The target is biphenyl 2,3-dioxygenase from Chloroflexota.

Target sequence: MSEFVKVATLDQIPAGGAKLVEIDDVRVALFNVEGQIYAIEDVCTHDGGPLVEGEIVNGHEVICPRHGARFDIRTGAALSLPAFEPTNTYAVRIEGQDVLLESPY

Starting antibody Fv, numbered sequentially along each chain: VH: EVHLVESGGALVKPGGSLKLSCAASGFFFILKAMSWVRQTPDKRLEWVATILPGDGKTYYPDSVKGQFTISRDNAKNTLYLQMSSLKSEDTAMYYCSIRLGKSMDYWGQGTSVTVSS VL: DVLMTQTPLSLPVSLGDQASISCKSSQSLLSDNGQTNLEWYLQKPGQSPKLLVYKISNLASGVPDRFSGSGSGTDFTLKISRVEAEDLGTYYCFQRLQGSRAFGGGTKLEIK

This is the structural model for those sequences.
């Protein structure tokens, strides 16, 4: 059973914004997609590069800054080469203004 | 099935250098943090390095900071520890280790490093 | 660096005894997000260490319920309610606080 822990507040992740958090030795990118907070691991599965500062296109896709692989923020799916494999996703709960994240362990 | 296999341990003289390897399989290597831990002859355990996935942020205790460098090759599923300026205090069995999930960790069998004149 | 101090260094027991091992840290292990990553490992003779307890009190997979962990802040305890022969070995506490990690010095559990 996964534990949920507070990692941010909603005002830290405005619509269209992103925030990097680190928990249990995992880097997690939080994205606000049209008012919903999604969490994907901050790792491009092509070469391990970070995703959180990547350009957001089509409202819900992030472009890895290194080699341009696109990932679906909502599902972690790799949408374009050179990435093949999805990155991990984590469950998010909102309690009041608090953003709670499924512990990666 | 998770496998971690360390190699590269040797007898070296004080002041020498050595690079250890850890070949990993059975898990998605690129997404996992990995660590080196050593056990000295008196059976004390000492953590010596961790490398995170993503931007590859690294962590070291003060005792080896500037002396050891952890690195990884994601294409080869291999973790490394570059050791320099070795001292007799660095004599130990060196393990690579990984934490998979909340209740599971894995350690290799270790590779032995002896620093002696 | 966080210093981890275990007591006792050696703990001779008879089978069936209760055993208690203390681990103290030089600073609080409570992280900013409210978690405490204090763990216990057992190294049996001839083996690599294996995780017994994570996050103070959670038993790792396959660990029998005669083991229990407790504590907070800087003071932590591992208890074995009824020691069995398979429990022999050296117990280590271990902390993970942000990028810091450290083991305690170990407690050898041995049958007298």

All structures and binding effects here are computed predictions, not measurements.

## Design 1: heavy L31M + light I56V

Should you prioritize heavy L31M + light I56V? Yes, predicted binding rises. In CDR-H1, L31 rests against only the target's V43, while the longer, flexible methionine also reaches E41, T45 and T87. Light position 56 makes no lasting contact with either side chain. The wider reach of M31 is the likelier explanation, though it is not tested alone. This becomes the working design.

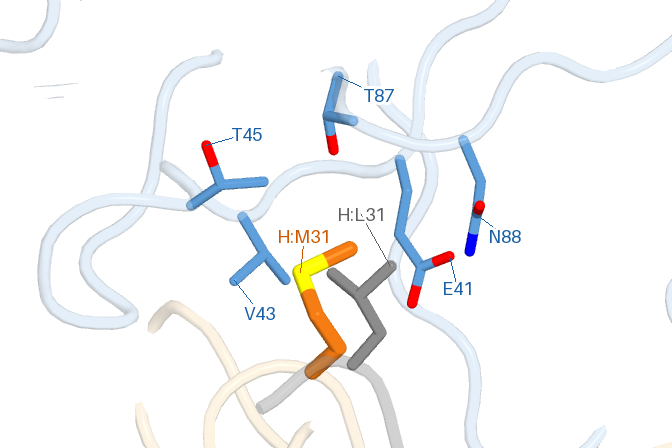
Heavy L31M, with the old side chain in gray, the new one in orange, and the target's E41, V43, T45 and T87 in blue. Throughout, dashed lines are the polar contacts of just the one model drawn; only those that persist from model to model count as bonds in the text.

## Design 2: heavy D55P + Y59R

How would a version with heavy D55P + Y59R compare with the working design? Its predicted affinity is lower. In CDR-H2, proline gives up the salt bridge from D55 to the target's R27 and simply leans on R27 and P50. Arginine replaces the tyrosine's hydrogen bond to the target's E22 with salt bridges to E22 and D25. That looks like a good charge match, so the cost may lie in the lost aspartate or proline's rigid backbone. Neither swap is kept.

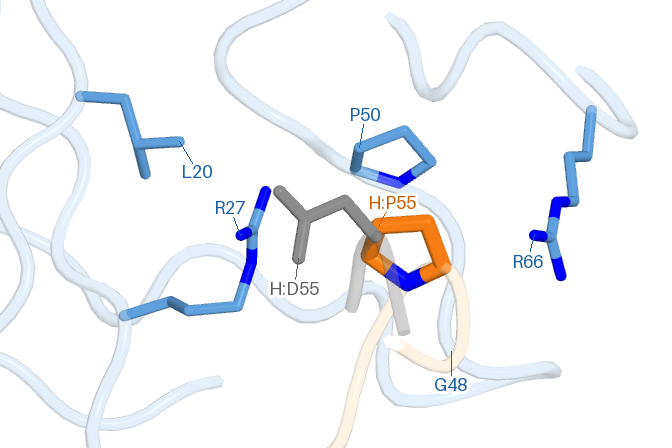
Heavy D55P beside the target's R27, G48 and P50.

## Design 3: heavy I30N + D55V

What does heavy I30N + D55V do to binding? It sharply reduces it in the prediction, with no reliable placement of the antibody. Heavy I30 normally lies against the target's T45, D47 and G48. Asparagine makes that hydrophobic side chain polar, and valine cannot keep the salt bridge to the target's R27. Either could matter, and both are dropped.

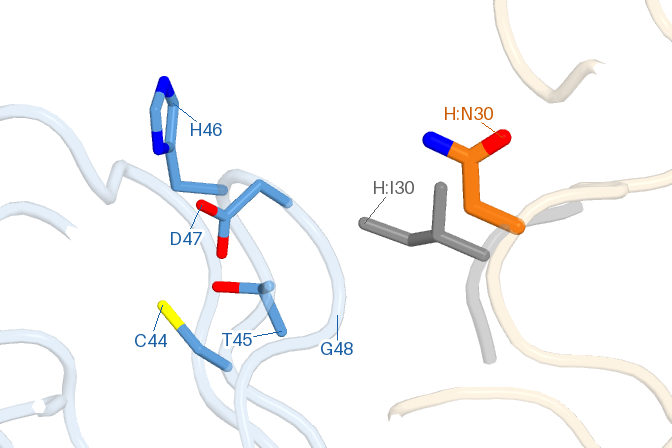
Heavy I30N at the target's loop from C44 to G48.

## Design 4: heavy K102N + light K55V

Is heavy K102N + light K55V worth prioritizing? No, predicted binding falls steeply, and the modelled complex is too uncertain to read. In the working design, both lysines lie against the target's terminal Y105. Light K55 also forms a salt bridge with E3 and hydrogen bonds to S103 and the Y105 backbone. Shorter, neutral side chains probably cannot hold this patch, so the lysines stay.

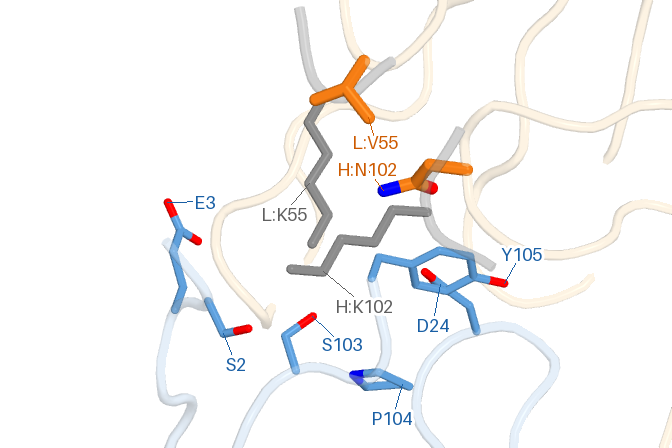
Light K55V and heavy K102N near the target's E3, S103 and Y105.

## Design 5: heavy I30L + L52N

Imagine the working design with heavy I30L + L52N: how does its affinity compare? It is predicted to be much lower. Leucine at 30 keeps the contacts with the target's T45, D47 and G48. In CDR-H2, however, L52 spans the target's E22, D25 and R27, and asparagine retains only R27. This suggests that a nonpolar side chain is useful even among charged residues, whose carbon stems offer a surface to rest on. A subtler misfit at 30 remains possible. The pair is set aside.

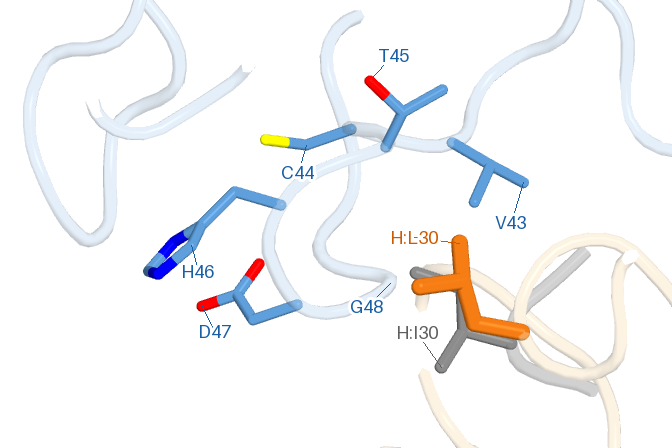
Heavy I30L against the target's T45, D47 and G48.

## Design 6: heavy M31Y + Y59F

What is the binding consequence of heavy M31Y + Y59F? Predicted binding is greatly reduced. Tyrosine at 31 keeps methionine's partners, adding the target's N88 and a hydrogen bond to the P86 backbone. But phenylalanine at 59 lacks the hydroxyl that bonded to the target's E22, and loses steady contact. Heavy L52 and P53 lose contacts too, so the added ones may come at the expense of CDR-H2's fit. The working design stands.

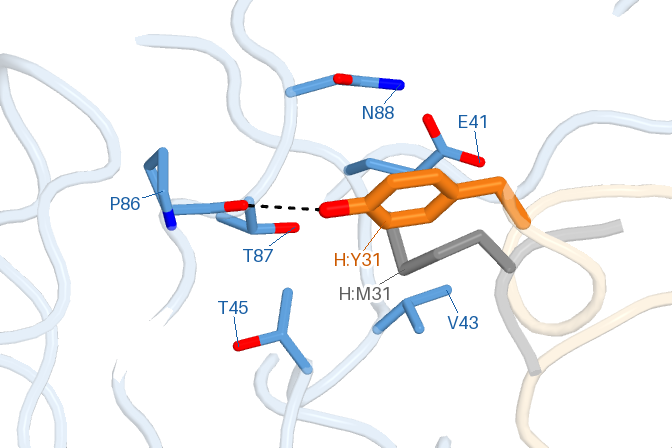
Heavy M31Y among the target's E41, V43, T45, P86, T87 and N88.

## Design 7: heavy F28G + light N37L

Should heavy F28G + light N37L move up your list? No, binding is expected to fall. Glycine removes the CDR-H1 ring that covers the target's T45 and E85. In CDR-L1, leucine still touches the target's D24 but cannot hydrogen bond to it as asparagine does. Each swap removes a plausible source of grip, and neither carries forward.

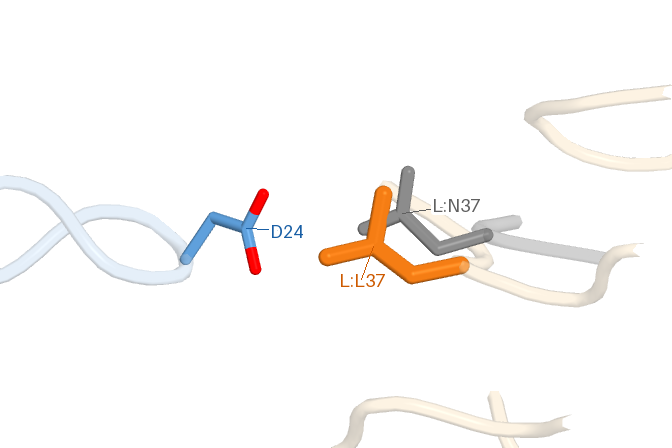
Light N37L next to the target's D24.

## Design 8: heavy F28H + light K55N + R96T

Where does affinity land with heavy F28H and light K55N + R96T? It is predicted to fall below the working design's. Histidine stays against the target's T45 and hydrogen bonds to E85. Asparagine at light 55 only grazes the target's E3, losing the lysine's salt bridge and hydrogen bonds, while R96T removes a CDR-L3 salt bridge to D25. Losing positive charge against this acidic surface is the likely problem. All three are discarded.

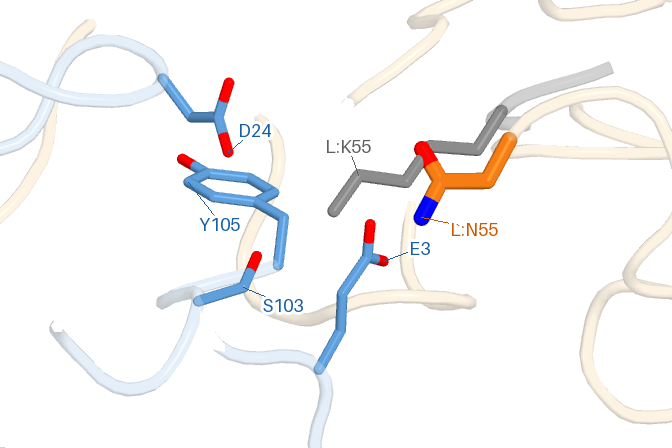
Light K55N with the target's E3, D24, S103 and Y105.

## Design 9: heavy G101F + light R101N

How does heavy G101F + light R101N affect binding? It reduces it in the model. Despite its size, phenylalanine in CDR-H3 only brushes the target's Y105, as glycine does. Asparagine in CDR-L3 loses the arginine's salt bridge to the target's D25. The added bulk appears to buy nothing to offset that loss, so the working design is unchanged.

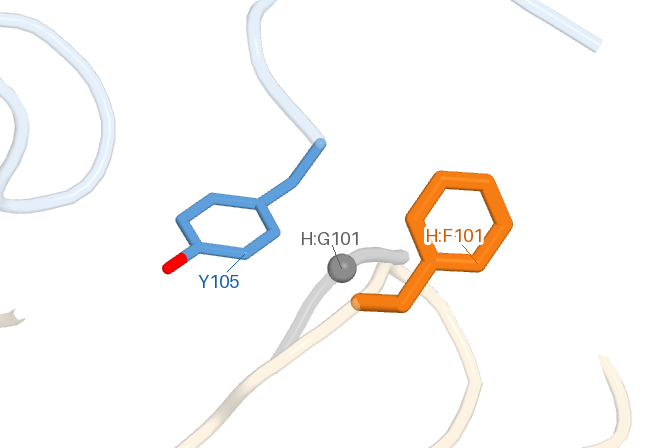
Heavy G101F near the target's Y105.

## Design 10: heavy I30T + light Q35N

Would you prioritize heavy I30T + light Q35N? No, predicted binding drops a long way. Threonine is branched like isoleucine but smaller and more polar, and it keeps the target's D47 while losing T45 and G48. In CDR-L1, Q35 lies against the target's E3 and V5 and hydrogen bonds to S103. Asparagine, one carbon shorter, loses that bond and hardly reaches the others. Both sites seem to need their reach, and both keep their original residues.

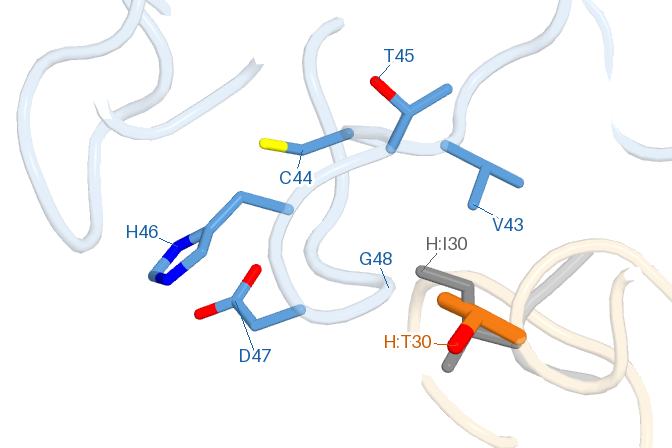
Heavy I30T beside the target's T45, D47 and G48.

## Design 11: heavy I30Q + Y59F

Suppose the only differences are heavy I30Q + Y59F: how does affinity compare? The prediction is far lower, with no dependable bound arrangement. Glutamine puts a polar amide where isoleucine meets the target's T45, D47 and G48, and phenylalanine again removes the hydroxyl that bonds to E22. Their shares of the loss cannot be separated, and neither is adopted.

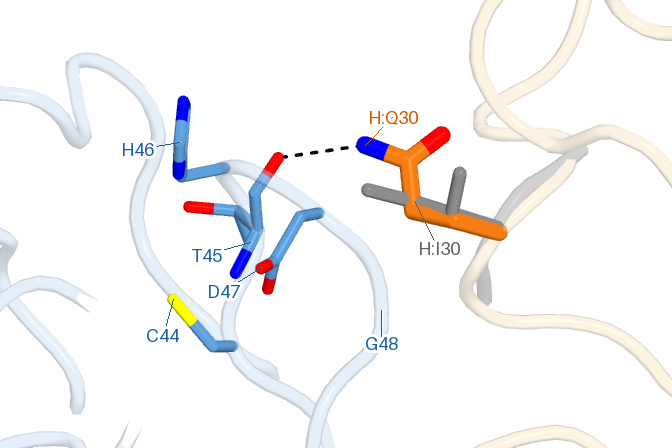
Heavy I30Q alongside the target's loop from C44 to G48.

## Design 12: heavy F28W + I30V + Y59L

What happens to binding with heavy F28W + I30V + Y59L? It is much reduced in the prediction. Tryptophan hydrogen bonds to the target's E85 and touches P86, but leaves T45. Valine only skims the target loop that isoleucine sits against, suggesting that hydrophobicity alone is not enough at 30. Leucine at 59 has no polar tip for the target's E22 and makes no stable contact. None is retained.

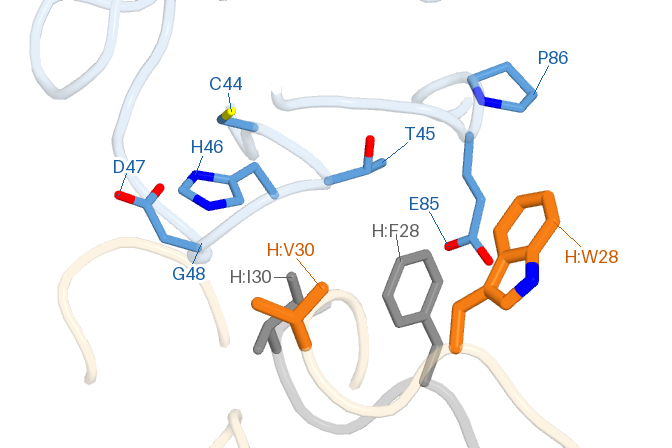
Heavy I30V and F28W near the target's T45, D47, G48, E85 and P86.

## Design 13: heavy P53A + G101S + light S31K

Does heavy P53A + G101S with light S31K deserve priority? Yes, computed binding rises. The contacts do not readily explain it. Alanine touches the target's V43 more lightly than proline, serine brushes Y105 just as glycine does, and heavy I30 loses the target's T45. Light K31 only just reaches the target's D24, though serine had no steady contact, and positive charge there may help. All three swaps enter the working design.

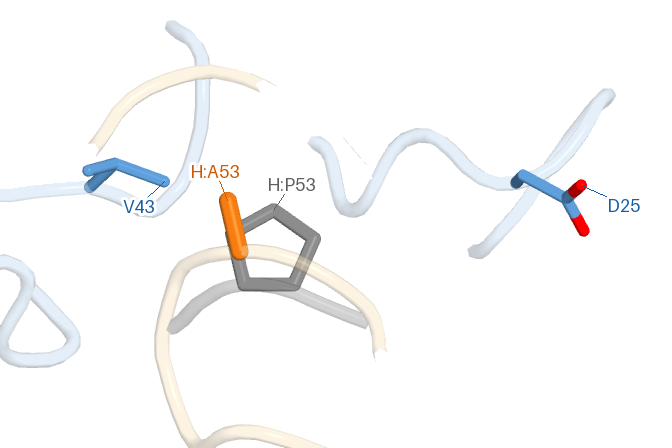
Heavy P53A near the target's D25 and V43.

## Design 14: heavy S101G + light Q35K

How would heavy S101G + light Q35K compare with this new working design? Predicted affinity is lower. Going back to glycine leaves the faint contact with the target's Y105 as it is. Lysine at light 35 keeps the target's V5 but loses glutamine's contact with E3 and hydrogen bond to S103. That points toward Q35K, although the reversal may contribute: a nearby acid does not guarantee a new lysine a salt bridge. Both swaps are left behind.

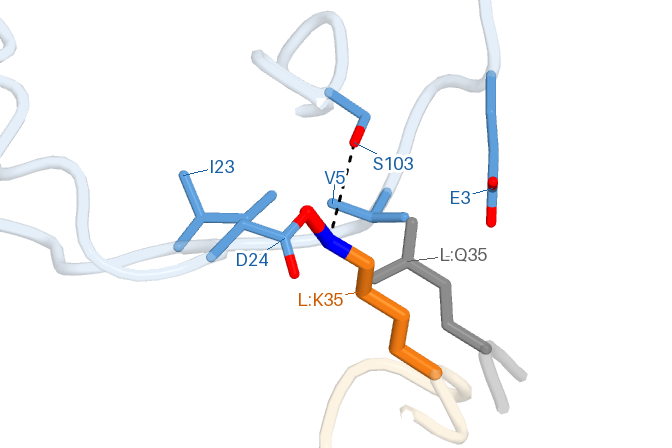
Light Q35K with the target's E3, V5 and S103.

## Design 15: heavy G54T + Y59K

What does heavy G54T + Y59K mean for binding? Predicted binding is enhanced. Glycine makes only glancing contacts, whereas threonine nestles against the target's R27 and P50 and hydrogen bonds to the D42 backbone. Lysine trades the tyrosine's hydrogen bond for salt bridges to the target's E22 and D25, although heavy K57 loses its bridge to E22 and light K55 its bridge to D24. Arginine at 59 reached the same acids in a design that fared worse, so these bridges alone do not ensure a gain. Both swaps are kept.

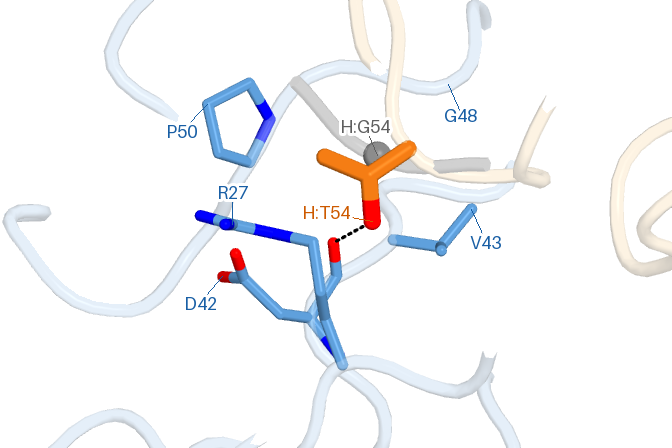
Heavy G54T among the target's R27, D42, V43 and P50.

## What this target wants

Design 15 is the best overall, with a confidently modelled interface and predicted binding far better than at the start. It carries heavy L31M + P53A + G54T + Y59K + G101S and light S31K + I56V.

Final sequence: VH: EVHLVESGGALVKPGGSLKLSCAASGFFFIMKAMSWVRQTPDKRLEWVATILATDGKTKYPDSVKGQFTISRDNAKNTLYLQMSSLKSEDTAMYYCSIRLSKSMDYWGQGTSVTVSS VL: DVLMTQTPLSLPVSLGDQASISCKSSQSLLKDNGQTNLEWYLQKPGQSPKLLVYKVSNLASGVPDRFSGSGSGTDFTLKISRVEAEDLGTYYCFQRLQGSRAFGGGTKLEIK

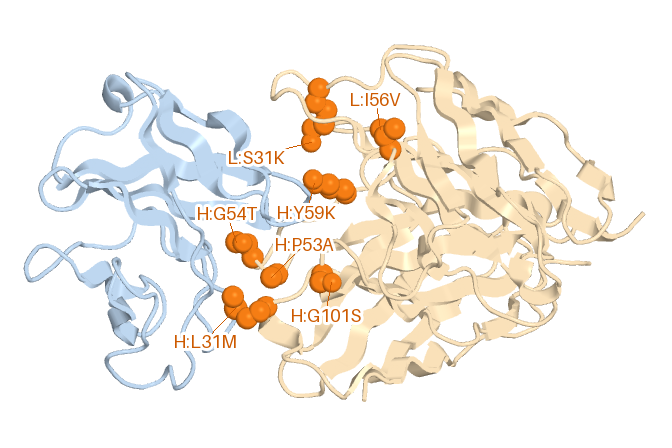
The final complex, with the target in pale blue, the binder in pale orange and the changed side chains as orange spheres.

Since swaps always came in groups, the preferences at single positions are inferences. On the heavy chain, the predictions favor well-fitted hydrophobic side chains: F28 on the target's T45 and E85, I30 on D47 and G48, M31 across E41, V43, T45, T87 and N88, and L52 on D25 and R27. Nearby, they favor a small polar side chain at heavy 54 and aspartate at heavy 55, which ends up paired with the target's R66.

Facing the target's acids, they favor positive charge: heavy K59 for E22 and D25, light K31 for D24, light R101 for D25, and light K55 for E3. Light Q35 and N37 supply neutral hydrogen bonds, while heavy R99 and K102 flank the target's Y105.

The predictions argue against replacing heavy I30, even with close relatives, putting a purely nonpolar residue at heavy 59, or stripping away the charges and hydrogen bonds that meet the target's E3, D24 and D25.